# Minibinder design against a DinB superfamily protein from Chloroflexota bacterium

Target sequence: MVIEARSSTADLDDARAKLVQSIVGLDDALLDEPGVVGDWSVRQALAHLLAWDAWGVAALVALERGQEFAQPDDDQMNLDWHARTRSLSGETLQRQLRTSRAEMVSLLAGMSDEERAQARYELGGHSMSPDKFIDGFIDHDTEHASEIRAWRKARGHA

Starting binder: MDDLYKLLREYGGNPKAFAEALRKQRKRIRKNNEDVQLFDDLVYIVLKSYYGPDDFKYILERFR

The predicted pose of the binder on its target:
Amino acid sequence: MVIEARSSTADLDDARAKLVQSIVGLDDALLDEPGVVGDWSVRQALAHLLAWDAWGVAALVALERGQEFAQPDDDQMNLDWHARTRSLSGETLQRQLRTSRAEMVSLLAGMSDEERAQARYELGGHSMSPDKFIDGFIDHDTEHASEIRAWRKARGHA
Amino acid sequence: MDDLYKLLREYGGNPKAFAEALRKQRKRIRKNNEDVQLFDDLVYIVLKSYYGPDDFKYILERFR
Repeated sequence: MVIEARSSTADLDDARAKLVQSIVGLDDALLDEPGVVGDWSVRQALAHLLAWDAWGVAALVALERGQEFAQPDDDQMNLDWHARTRSLSGETLQRQLRTSRAEMVSLLAGMSDEERAQARYELGGHSMSPDKFIDGFIDHDTEHASEIRAWRKARGHA
Repeated sequence: MDDLYKLLREYGGNPKAFAEALRKQRKRIRKNNEDVQLFDDLVYIVLKSYYGPDDFKYILERFR
């Protein structure tokens, strides 16, 4: 049997730190420039990540309580969320991103290795473990941080 | 302890207590309209994700 490397809560913290670092020095006007993540501005991408974190924390709390968690399959909610969060300051978004990630890490640190491997969510018709769930959040942060850094380089930002 | 996620963790099993705790937290952040708007939006996501329709409606109507 081959033992595959497992993502850790340290990897979640590292991904979030790199995301936050990617936006250091951006003023509010630069946060609103479109086309950084697909058609989105940095502000929209950060708000989207914050919504993911809020949803993810709710999922982990449900799991901690032994409750079923049915992921809403509602693209309209995602569109409404972007419209509602467009004016948020970078400072507010960063503070909230740190808060939600810290709670996610706290919930995962309370799980045994067995719980992380065996518990299951139903997400988009797929059953997945907390470990696989974590990979999604790490990948999501990493991808958007890379897109932000590439945009800054193309614009000549430091 | 007073942020949204800790309140869900502590009170989520009791919709009435959670609504009350959310309302108290909301009052503490009212100095900044941006922070209140964000709080309300995150509460919406959490409620829609965590609860069935009856508890969702109950809390949503009472936390502000």

All structures and binding effects here are computed estimates that await experimental confirmation.

## Candidate 1: Y5F/R9Y/L38F/L42I

Variant Y5F/R9Y/L38F/L42I is predicted to be a severely compromised binder, with no reliable placement on the target. Y5F removes a hydroxyl beside target S100 and E103, R9Y forfeits salt bridges to target E64 and E103, and the other edits reshape two interface leucines. No single cause can be separated out.

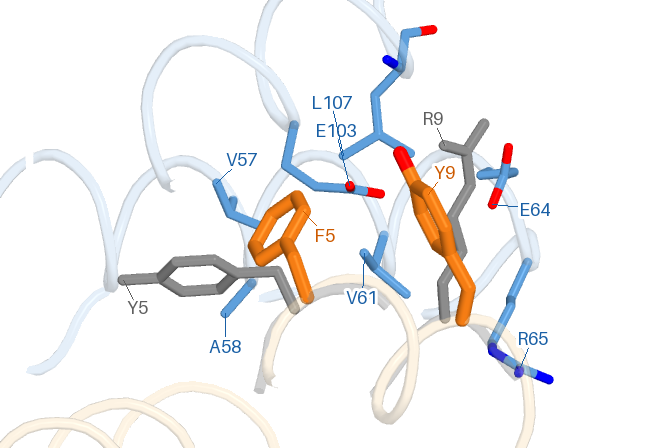
Y5F and R9Y overlaid on the earlier pose near target V57, E64 and E103, with old side chains gray, new ones orange and target residues blue. Here and below, any dashes link polar atoms that lie close in one sampled model; some don't hold up in repeat predictions, and the text doesn't count them.

## Candidate 2: Y5R/K6R/G12A/E34L

Predicted engagement by the Y5R/K6R/G12A/E34L variant wanes sharply, leaving no dependable pose. Y5R puts a charge where a ring lay against target A54 and V57, while leucine cannot make binder E34's hydrogen bonds to target S89 and T92. Either could contribute.

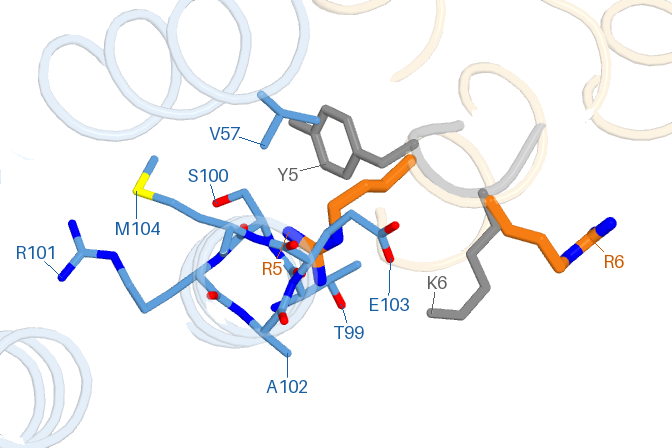
Y5R and K6R overlaid on the earlier pose near target V57, T99 and E103.

## Candidate 3: L38A

Looking at L38A, the predicted verdict is unfavorable. The leucine, in binder helix 3, rests against target L88 and Q96, whereas alanine only grazes L88. Binder E34 also loses contact with target L88, suggesting that bulk here helps seat the helix.

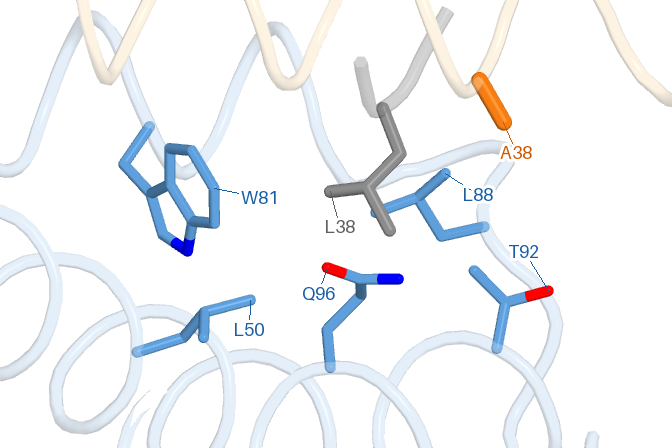
L38A beside target L88, T92 and Q96.

## Candidate 4: D41V

The binder bearing D41V is predicted to stick worse than the running best. Valine still touches target W81 and R84 but gives up the salt bridge to R84, and binder E34's contacts thin out. Leaving that arginine unpaired may be the cost.

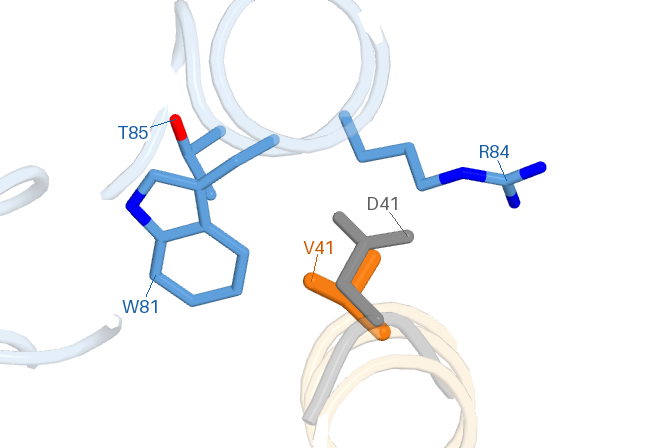
D41V beside target W81 and R84.

## Candidate 5: R9Q

With R9Q in place, predicted binding falls steeply, and no trustworthy pose emerges. The arginine in binder helix 1 pairs with target E64 and E103 and hydrogen-bonds to target S106. Shorter, neutral glutamine cannot form the salt bridges, which may matter in this particular design.

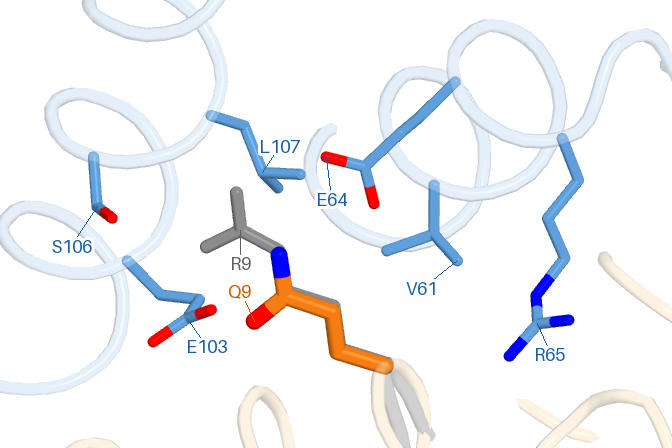
R9Q overlaid on the earlier pose near target E64, E103 and S106.

## Candidate 6: Q25L/D41V/Y44D/I45T

Swap in Q25L/D41V/Y44D/I45T and the design ends up a stronger predicted binder, becoming the running best. Binder Y44 only brushed target R84, but D44 forms a salt bridge with it, plausibly replacing the one D41V removes. Binder T45 trades some of isoleucine's nonpolar contact for a hydrogen bond to target W81, while position 25 has no stable target contact. Credit belongs to the set.

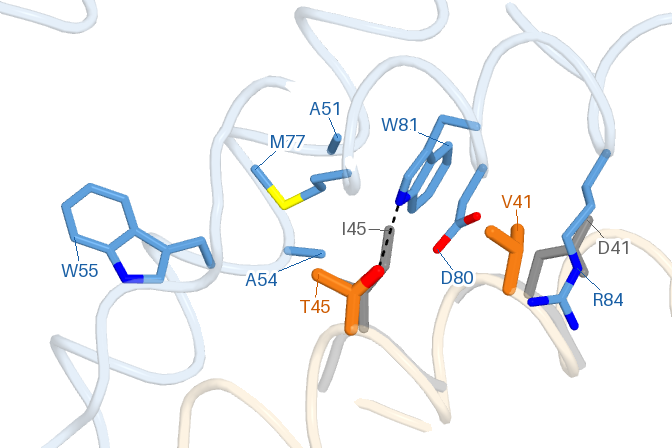
I45T and D41V near target A54, W81 and R84.

## Candidate 7: D3N/D35E

Variant D3N/D35E behaves as an improved binder in the prediction and becomes the running best. Neither aspartate holds a steady contact in the preceding design. Binder N3 now touches target T99 and hydrogen-bonds to E103, an acid that aspartate would tend to repel. The longer binder E35 reaches target R95 for a salt bridge. Their separate contributions are unresolved.

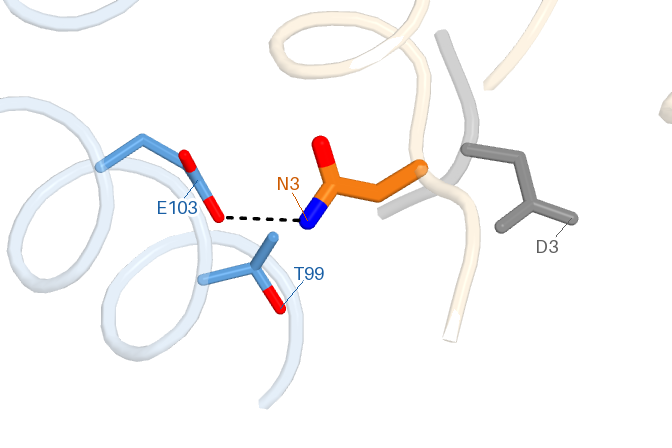
D3N beside target T99 and E103.

## Candidate 8: E10S/V41F

Modelled engagement by the E10S/V41F variant drops heavily. Binder position 10 loses only a glancing contact with target R65. Binder F41 extends beyond valine's partners to target L50, A51 and T85, but binder L38 loses target L50 and W81. The ring may be crowding out its neighbor.

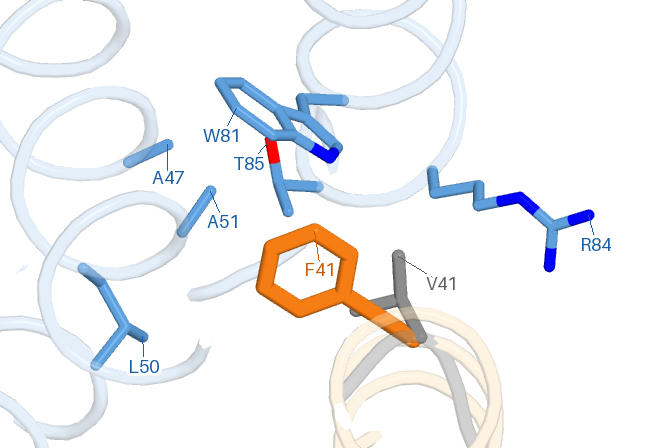
V41F among target L50, A51, W81, R84 and T85.

## Candidate 9: S49A

For S49A, the computed binding verdict is neutral, and the running best stands. Both side chains touch target W55, and the hydrogen bond to target A70 survives because it joins backbone to backbone. The hydroxyl appears dispensable.

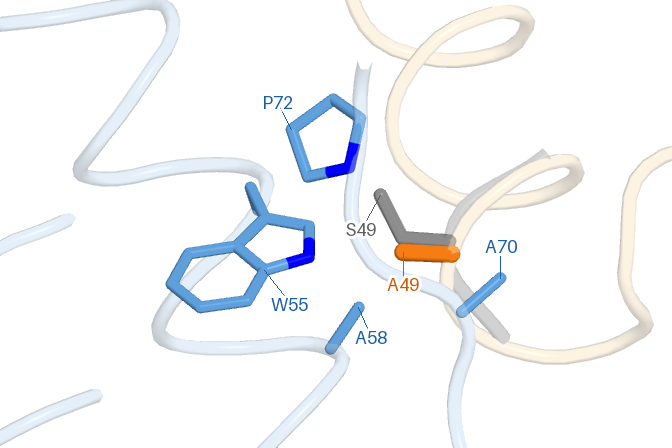
S49A near target W55 and A70.

## Candidate 10: E35S

The binder bearing E35S is expected to stick about as well as the running best, which is retained. Serine drops the salt bridge to target R95 and only skims target L88 and T92. That bridge seems optional, although binder R9 regains its pairing with target E103 and may compensate.

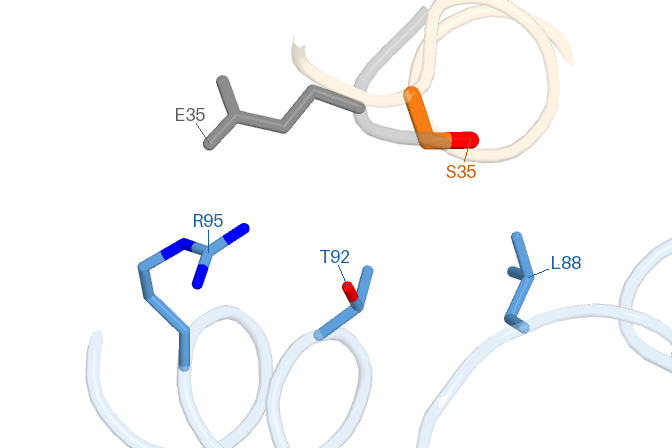
E35S near target L88, T92 and R95.

## Candidate 11: R9Q/E10F

With R9Q/E10F in place, predicted binding stays roughly level, and neither edit is kept. Binder Q9 loses the bridge to target E64 but retains contact with target V61, R65 and L107 and hydrogen-bonds to E103. Binder F10 makes no lasting contact. The contrast with candidate 5 could reflect the intervening edits or E10F, so the need for arginine seems to depend on context.

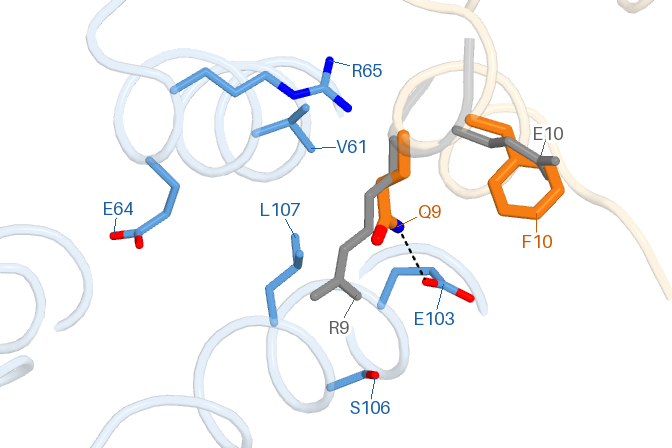
R9Q and E10F near target V61, E64, R65 and E103.

## Candidate 12: L42N

Swap in L42N and the result is a far weaker predicted binder with no credible pose. The leucine nestles against target L50, W81 and Q96. A polar amide probably suits this largely hydrophobic patch poorly, shedding water without recovering good hydrogen bonds.

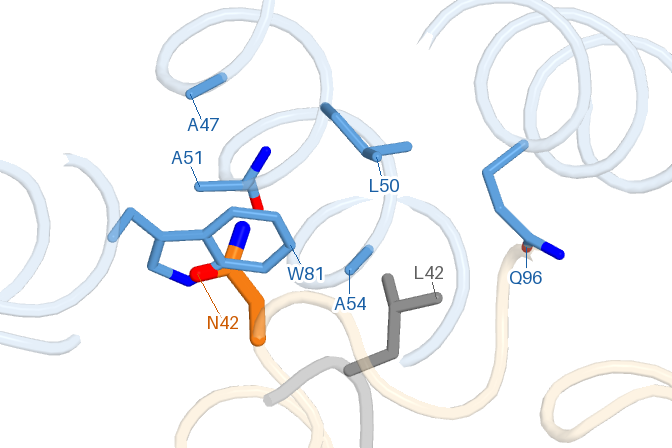
L42N overlaid on the earlier pose near target L50, W81 and Q96.

## Candidate 13: Y5M/E35R/D44E/K48R

Variant Y5M/E35R/D44E/K48R is modelled as a badly compromised binder whose position cannot be established. Y5M removes the ring lying against target V57 and T99, E35R sets a positive charge near target R95, and D44E lengthens the partner of target R84. K48R alters a marginal contact. The cause remains ambiguous.

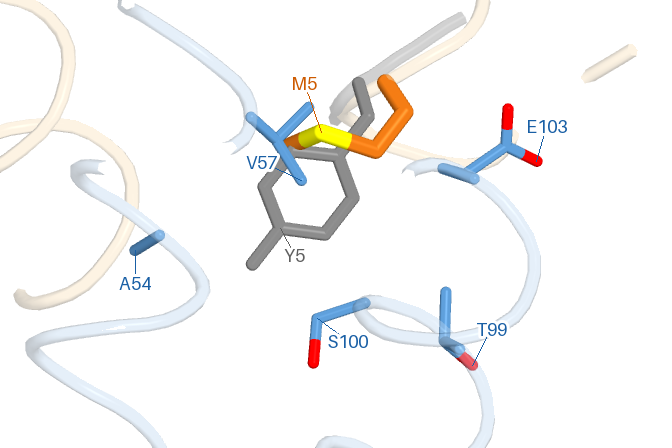
Y5M overlaid on the earlier pose near target A54, V57 and T99.

## Candidate 14: Y5F/L8R/L38F/V46M

Predicted engagement by the Y5F/L8R/L38F/V46M variant weakens greatly. Binder F5 loses tyrosine's contacts with target A54, T99 and S100, and binder F38 loses leucine's with target T92 and L93. Binder R8 leaves target A58 and approaches the like charge of target R65, while position 46 stays peripheral. Poorer fit and repulsion may both contribute.

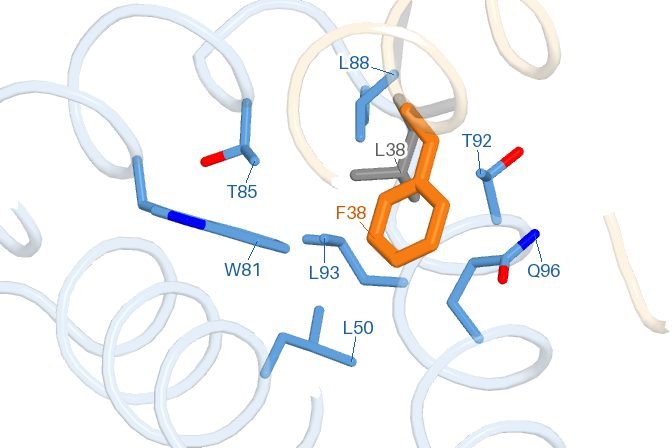
L38F among target L50, W81, L88, T92 and L93.

## Candidate 15: R30A

Looking at R30A, the predicted verdict is favorable, making this the running best. Neither side chain at this site in binder helix 2 contacts the target consistently. Binder V46 settles against target A58 and binder S49 leaves target W55, but these shifts do not explain the gain.

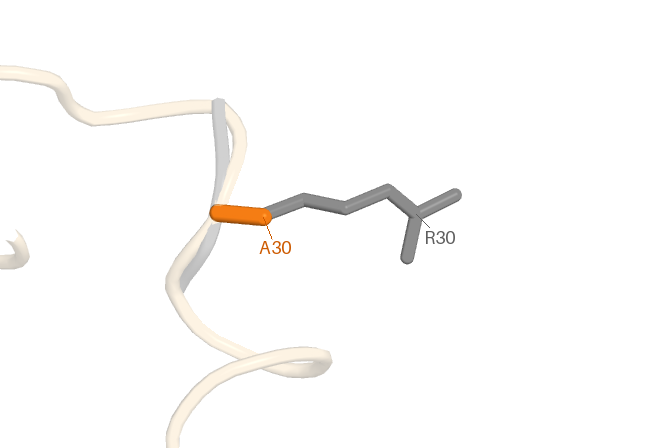
R30A, with no target residue close enough to be drawn.

## Candidate 16: K6S/L38A

The binder bearing K6S/L38A is predicted to stick less well than the running best. Binder S6 forfeits lysine's salt bridge to target E103. Binder A38 retains only target L88 from a pocket that also includes L50, W81 and L93. This echoes candidate 3, though K6S may share responsibility.

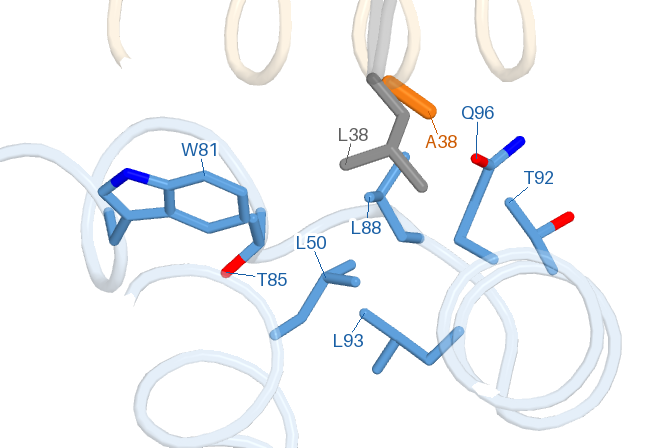
L38A among target L50, W81, L88 and L93.

## The final design

The overall best is candidate 15, carrying D3N/Q25L/R30A/D35E/D41V/Y44D/I45T. It has a confidently modelled interface and is predicted to bind far better than the starting design.

Final binder: MDNLYKLLREYGGNPKAFAEALRKLRKRIAKNNEEVQLFDVLVDTVLKSYYGPDDFKYILERFR

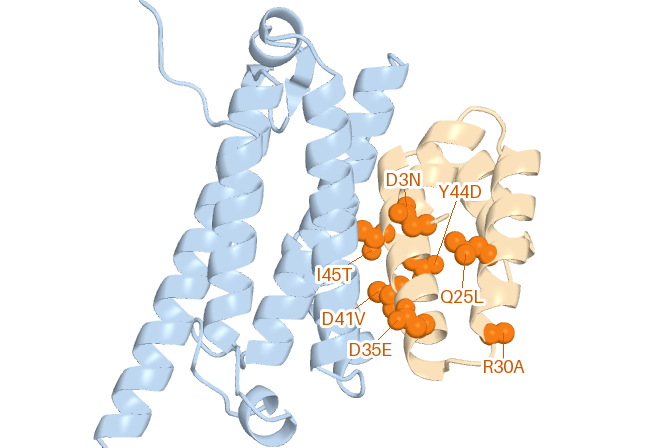
The final complex, with the target pale blue, the binder pale orange and side chains changed from the start as orange spheres.

## What this target wants

The predictions favor a hydrophobic core on binder helix 3, with L38 and L42 covering target L50 and W81. Shrinking the first or making the second polar is unfavorable even as a lone edit. In combination, they favor a compact V41, T45 hydrogen-bonding to target W81, and an acid at binder position 44 for target R84. Leaving that arginine unpaired or placing a bulky ring at binder position 41 looks risky.

On helix 1, the predictions favor keeping binder Y5 and L8 against target A54, V57, A58 and V61, although neither is edited alone. Around target E103 they favor neutral hydrogen-bond donors or positive charges, such as binder N3 and K6. Binder R9, paired with target E64, is the safer choice, since glutamine is tolerated in only one setting.

Binder E34 and Y50 supply hydrogen bonds at either end of helix 3, though their individual value is untested. Binder positions 35 and 49 accept small side chains, but designs placing arginine near target R65 or R95 fare poorly in the predictions.